Researcher: The target is an XRE family transcriptional regulator from Eubacteriales: MSLEKNIARFIKNRGIQLTVISRATGIPYMALYDTFFNEKKERQIRGKELIAVSDFLGINPKEFTDNSDGEGTREK

The starting antibody Fv is: VH: EVQLQQSGPELVKPGASVKISCKASGYTFTLDSMNWVKQSHGKNLEWIGLIDTEDGKTRYNQKFKGKATLTVDKSSRTAYMELLSLTSEDSAVYYCARSLVVDPFLQVWGAGTTVTVSS VL: DIQMTQTTSSLSASLGDRVTISCRASQDIGYYLHWYQQKPDGTVNLLIFYTDILQSGVPSRFSGSGSGTDYSLTISNLEQEDIATYFCQQTRSYPHTFGGGTKLEIK

Here is the predicted structure of the unmutated complex.
Amino acid sequence: MSLEKNIARFIKNRGIQLTVISRATGIPYMALYDTFFNEKKERQIRGKELIAVSDFLGINPKEFTDNSDGEGTREK
Amino acid sequence: EVQLQQSGPELVKPGASVKISCKASGYTFTLDSMNWVKQSHGKNLEWIGLIDTEDGKTRYNQKFKGKATLTVDKSSRTAYMELLSLTSEDSAVYYCARSLVVDPFLQVWGAGTTVTVSS
Amino acid sequence: DIQMTQTTSSLSASLGDRVTISCRASQDIGYYLHWYQQKPDGTVNLLIFYTDILQSGVPSRFSGSGSGTDYSLTISNLEQEDIATYFCQQTRSYPHTFGGGTKLEIK
């Protein structure tokens, strides 16, 4: 469970299109796709991208982090 | 790589029903929609509808409501389309095609299933 | 329903040519315009989505452009493998609708 997968779930559940995010934030469509929906690449979101995406979506990214430091609920 | 395997050709009589399948491989079958498209006479493409492969919610082209029913079996990663009360006008090639729930363009297409309705 | 029109149903060109395939919408569809290639064996591939974004693995000789109601697919340096029928699709509004297709042949 990762920050990127949690945000992808939010995007899907809200019915928000990636192209809308891309055009609003200036982040290339393929970068968003590779970050949120490309299971093979699992691109890590960059800091400035996270800020822009979070501002657009109206979310606090801290609420979308997992215990991904390898403890807690992280599955391995 | 994402692949969609469609069931084989169907020869059916008018008035019957047919159920065609689309099995997905190469991804987890989540966060996406399975779309269905009809191609008549090797030319006209018509979008039939879609099904969210995770929660089973559907959206239909109004033209195909009552004709087509979309379902999904998550455990087998298979989407289905059932066509009811077949007539010769239903003879076509039917494609399944994957899109993300968040993007409506059709990223990956199956090879198509030919349905022939003849008396 | 939004109607999509590809007025050229069939087009012949020579290897190495630059061809442009047109698509017109009955109303403004913004950037919600996508292009598909159907090979003679029936195989369908996404080429371009959201007007001008190339799908992964599509050669750079393919490009898309347009806005509002008028859109184009351009193929530069035409190759034998480009023999196919090309369809546009709008996804601005449900139901999603396709153009009638443009069959490209090599003369």

Modeller: All structures and binding outcomes here are predictions from modelled interfaces, not measurements.

Researcher: Numbering each chain sequentially, with H: for heavy and L: for light, the first step pairs H:D52L with H:E54D. H:Asp52 forms a salt bridge with target Lys12, and H:Glu54 with target Arg9 and Lys12. What happens?

Modeller: Predicted binding is far weaker, and the starting design remains the current lead. No reliable pose emerges. Removing one acid and shortening the other probably spoils the charge pairing, though their effects cannot be separated.

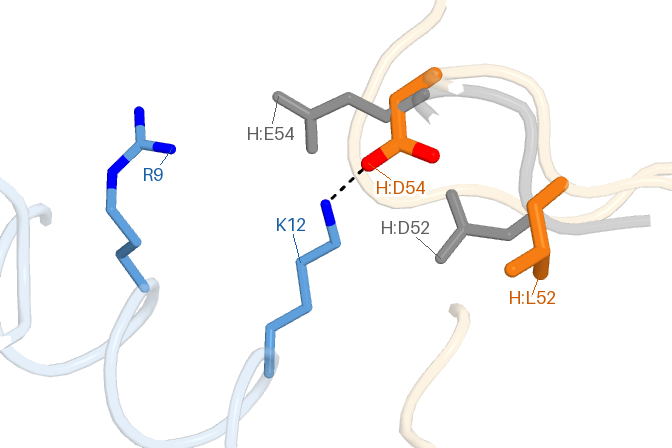
H:D52L and H:E54D near target Arg9 and Lys12, with old side chains gray, new ones orange and target residues blue. Dashes in these pictures mark polar contacts in a single prediction; the text counts only contacts that most of the models share.

Researcher: H:Asp103, in CDR-H3, rests against target Tyr29 and hydrogen-bonds to it. What about H:D103L?

Modeller: It is predicted to bind far more weakly and is dropped. Its placement is uncertain, but leucine's side chain cannot hydrogen-bond, which may explain the loss.

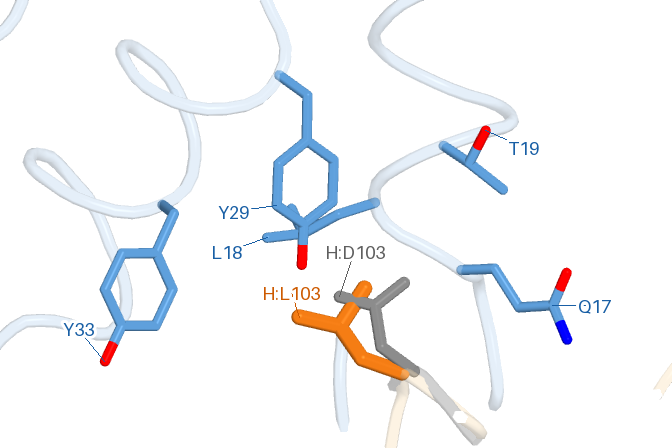
H:D103L, overlaid on the earlier pose, near target Leu18, Thr19 and Tyr29.

Researcher: H:Leu31, in CDR-H1, touches target Lys12 and Phe37. How does H:L31F fare?

Modeller: It is expected to be a stronger binder and becomes the current lead. The ring keeps those contacts and reaches target Ala8 and Arg9, while H:Thr30 gains a backbone hydrogen bond to target Lys12. Covering more of the helix probably helps.

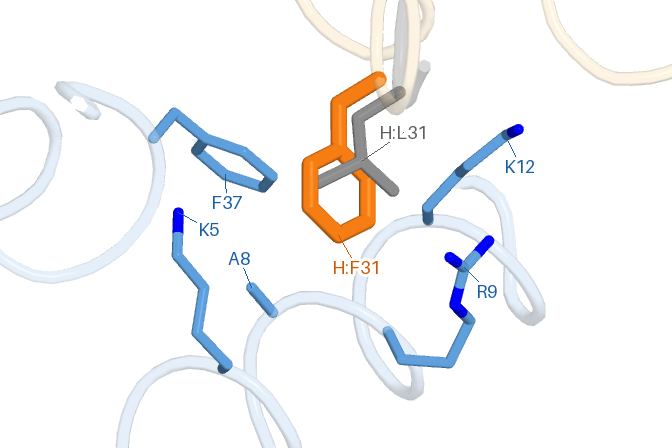
H:L31F beside target Ala8, Arg9, Lys12 and Phe37.

Researcher: H:Asp103 now lies against target Leu18 and Tyr29, hydrogen-bonding to the former's backbone and to the tyrosine. What does H:D103G do?

Modeller: It is predicted to diminish binding greatly, so aspartate stays. There is no dependable pose; glycine presumably forfeits the side-chain bonds and may loosen the loop.

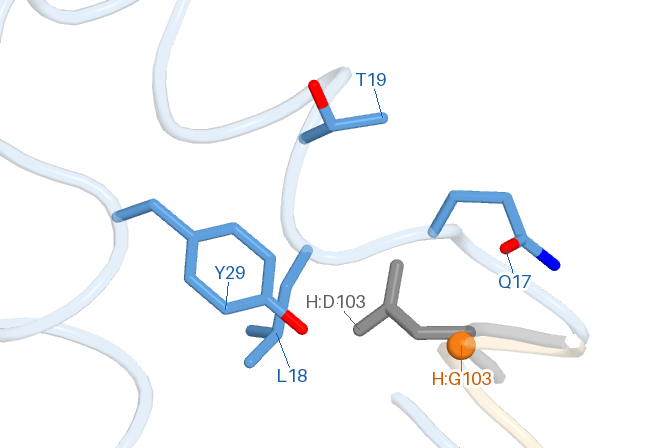
H:D103G with target Gln17, Leu18, Thr19 and Tyr29.

Researcher: And H:V102L? The valine nestles against target Ile11, Lys12, Ile16 and Phe37.

Modeller: Predicted binding is stronger, making this the current lead. Leucine trades target Ile11 and Phe37 for Gly15 and Gln17, with a backbone hydrogen bond to Gln17. H:Asp103 gains contact with target Gln17 and a bond to the Thr19 backbone, although H:Thr30 loses its bond to Lys12. The longer side chain seems to seat CDR-H3 better along the target loop.

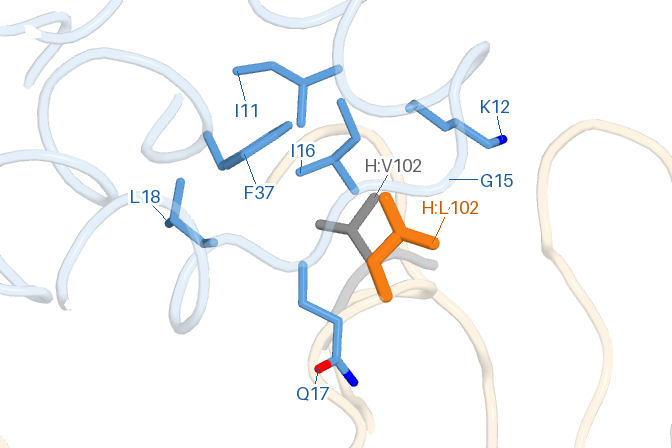
H:V102L among target Ile11, Lys12, Gly15, Ile16, Gln17 and Phe37.

Researcher: Next come H:D103S and H:P104R. The aspartate bonds to target Tyr29 and the Leu18 and Thr19 backbone; the proline only grazes target Gln17.

Modeller: This variant is expected to be a much weaker binder and is discarded. It cannot be placed reliably. Serine may be too short to replace the carboxylate, and losing proline could also reshape the loop.

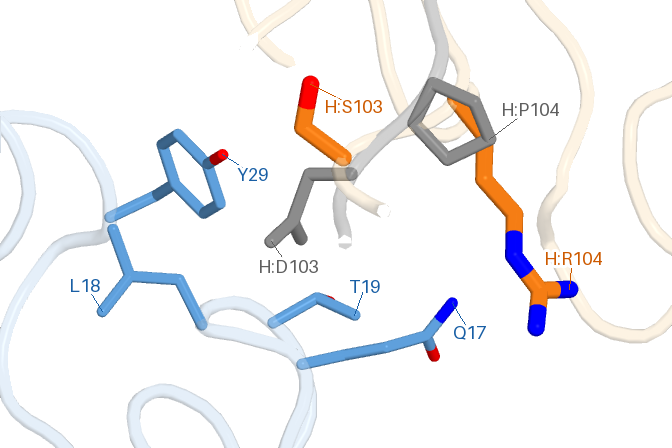
H:D103S and H:P104R, overlaid on the earlier pose, near target Gln17, Leu18, Thr19 and Tyr29.

Researcher: In the current lead, H:Thr28 only brushes target Glu39. What follows from H:T28S?

Modeller: It is predicted to boost binding and is carried forward. Serine hydrogen-bonds to target Glu39 through backbone and side chain. That may account for the gain, though threonine makes such bonds in the starting design.

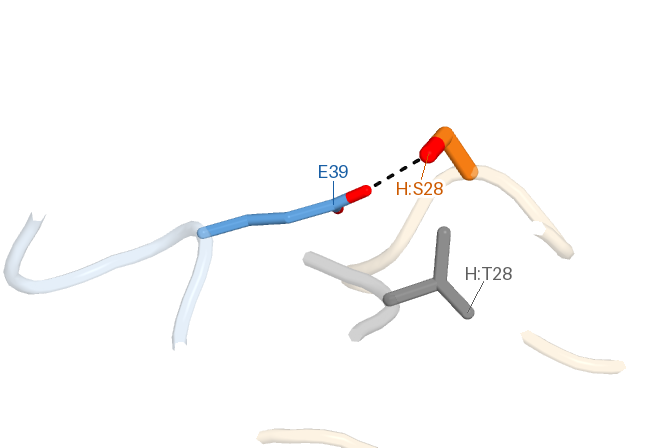
H:T28S beside target Glu39, with the old binder overlaid on the new pose.

Researcher: What about H:F31D with H:Q107F? The phenylalanine covers target Ala8, Arg9, Lys12 and Phe37, while the glutamine hardly reaches target Tyr33.

Modeller: Predicted binding is much weaker, so neither is kept. H:Asp31 pairs with target Lys12, but the ring's packing disappears, as do the salt bridges from H:Asp52 to Lys12 and H:Glu54 to Arg9. H:Thr30 loses a bond to target Glu39, while L:Tyr31 gains one to target Thr19. The added acid may compete with its neighbours, though H:Phe107, without lasting target contact, could also contribute.

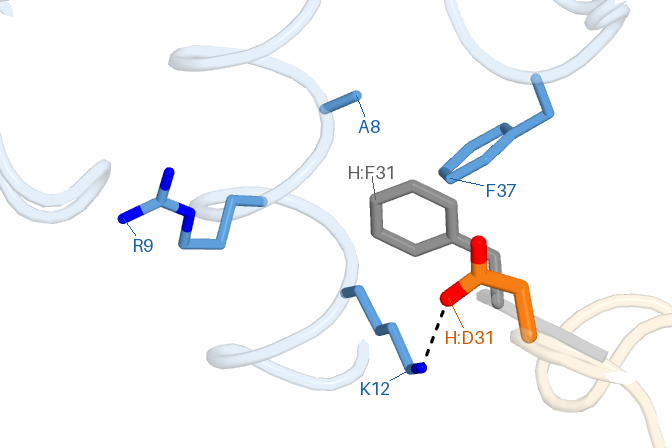
H:F31D against target Ala8, Arg9, Lys12 and Phe37.

Researcher: H:Asp55 has no consistent target contact. Does H:D55E change anything?

Modeller: Predicted binding is about the same, and the current lead stands. Glutamate reaches target Lys12 to form a salt bridge, perhaps redundant because H:Asp52 and H:Glu54 already engage that charge.

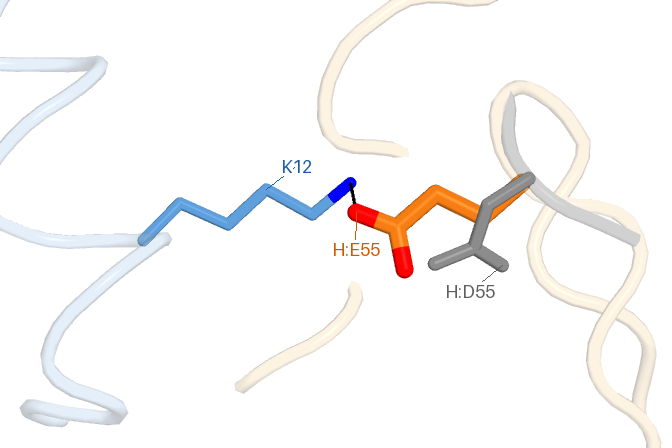
H:D55E near target Lys12.

Researcher: L:Tyr31, in CDR-L1, leans on target Thr19 and Arg23. How does L:Y31I do?

Modeller: It is predicted to bind much more weakly, so tyrosine stays. Isoleucine touches the same residues, and H:Thr30 loses its bond to target Glu39. These contacts do not readily explain so large a drop.

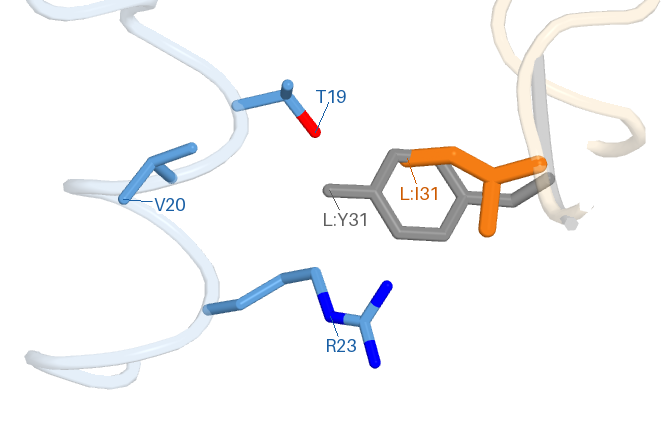
L:Y31I beside target Thr19, Val20 and Arg23.

Researcher: H:Phe105 sits against target Tyr29. What of H:F105L?

Modeller: Expect a weaker binder; the current lead is unchanged. Leucine still meets target Tyr29, and L:Tyr31 gains a bond to target Thr19. Possibly an aliphatic side chain suits that tyrosine less well than a ring does.

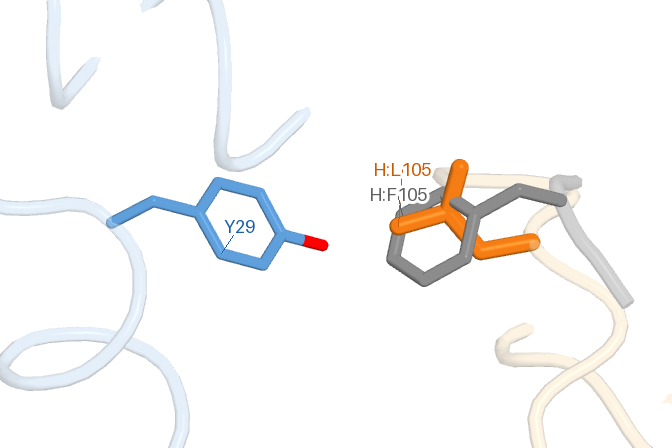
H:F105L next to target Tyr29.

Researcher: The next step combines L:R92L and L:H96F in CDR-L3, where neither residue steadily touches the target.

Modeller: The pair is predicted to boost binding and joins the current lead. Neither new residue makes steady contact either, but L:Tyr31 now hydrogen-bonds to target Thr19 and L:Tyr32 packs against it, while H:Thr30 loses its bond to target Glu39. The effect is probably indirect, through loop positioning, and cannot be assigned to either mutation.

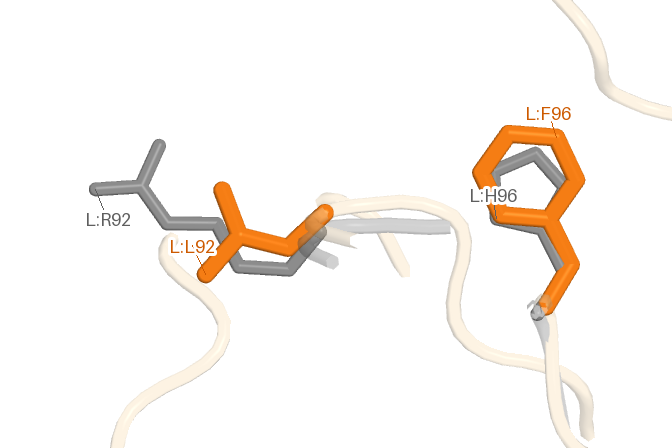
L:R92L and L:H96F, with no target residue near enough to draw.

Researcher: With L:Tyr31 bonded to target Thr19 and touching Arg23, what does L:Y31F do?

Modeller: Predicted binding is far weaker, and the mutation is dropped. The ring still touches both residues, but the hydrogen bond goes, along with L:Tyr32's contact with target Thr19. The hydroxyl, which isoleucine also lacks, seems important, although its bond is not present in every lead.

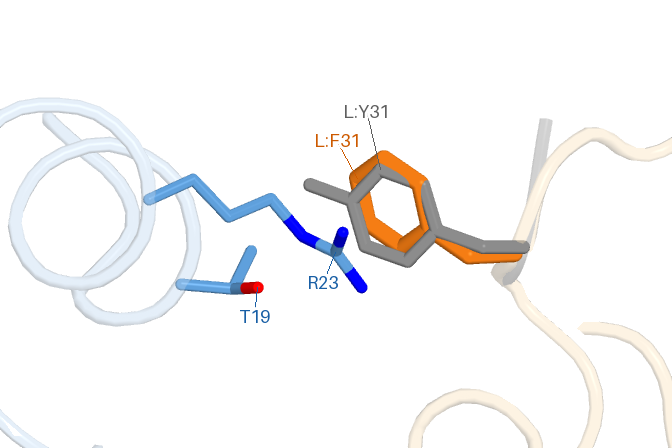
L:Y31F with target Thr19 and Arg23.

Researcher: H:Ser28 hydrogen-bonds to target Glu39. What happens on reverting with H:S28T?

Modeller: Predicted binding is essentially unchanged, so serine stays. Threonine keeps the bonds and adds packing, and H:Thr30 also bonds to target Glu39. Serine's earlier advantage apparently depends on context.

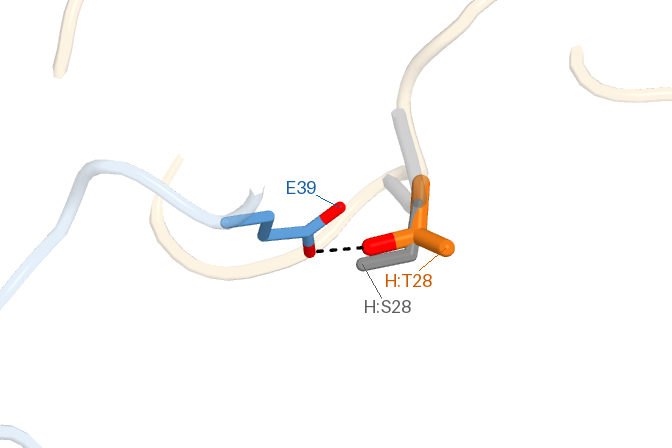
H:S28T beside target Glu39.

Researcher: And H:D32N with H:F105Q? The aspartate has no stable target contact; the phenylalanine meets target Tyr29.

Modeller: The variant is expected to bind about equally well and is not adopted. H:Asn32 remains uninvolved, H:Gln105 hydrogen-bonds to target Tyr29, and target Thr19 loses its bond to L:Tyr31 and contact with L:Tyr32. Glutamine's bond may replace ring packing in a way leucine cannot, though the accompanying mutation clouds this.

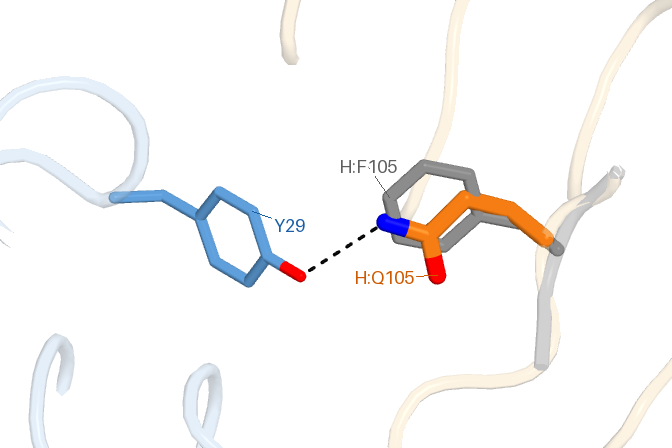
H:F105Q near target Tyr29.

Researcher: H:Glu54 forms salt bridges with target Arg9 and Lys12. What about H:E54N?

Modeller: It is predicted to diminish binding and is left out. Asparagine only skims target Lys12, and the same light-chain interactions with target Thr19 disappear. Losing both charge and reach is the likely cause.

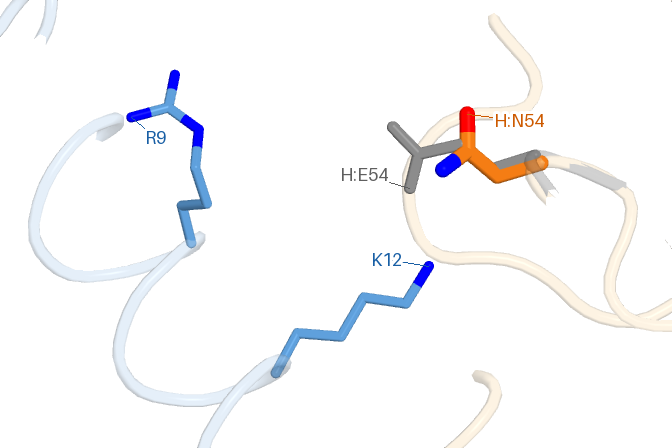
H:E54N with target Arg9 and Lys12.

Researcher: Which design comes out best overall?

Modeller: The one carrying H:T28S, H:L31F, H:V102L, L:R92L and L:H96F. It is predicted to bind far more tightly than the start, with a confidently modelled interface: VH: EVQLQQSGPELVKPGASVKISCKASGYSFTFDSMNWVKQSHGKNLEWIGLIDTEDGKTRYNQKFKGKATLTVDKSSRTAYMELLSLTSEDSAVYYCARSLVLDPFLQVWGAGTTVTVSS VL: DIQMTQTTSSLSASLGDRVTISCRASQDIGYYLHWYQQKPDGTVNLLIFYTDILQSGVPSRFSGSGSGTDYSLTISNLEQEDIATYFCQQTLSYPFTFGGGTKLEIK

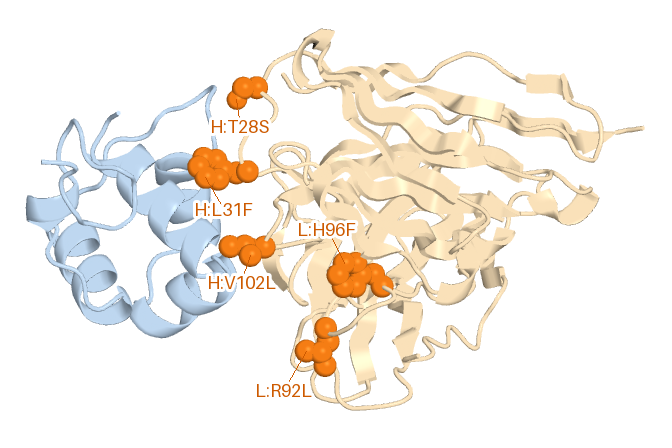
The final complex, with the target pale blue, the binder pale orange and side chains that differ from the start as orange spheres.

Researcher: What does this target want from a binder?

Modeller: The predictions favor acids at H:52 and H:54 facing target Arg9 and Lys12, phenylalanine at H:31 over that helix and Phe37, and leucine at H:102 along target Gly15 to Gln17. They favor aspartate at H:103 for target Tyr29 and the Leu18 and Thr19 backbone, and tyrosine at L:31 against target Thr19 and Arg23. A small hydroxyl residue at H:28 suits target Glu39, phenylalanine or possibly glutamine at H:105 suits target Tyr29, and hydrophobic residues at L:92 and L:96 together seem to help indirectly.

They argue against replacing H:Asp103 or L:Tyr31, neutralizing H:Glu54, or putting leucine at H:105. Crowding more acids around target Lys12 brings no predicted gain.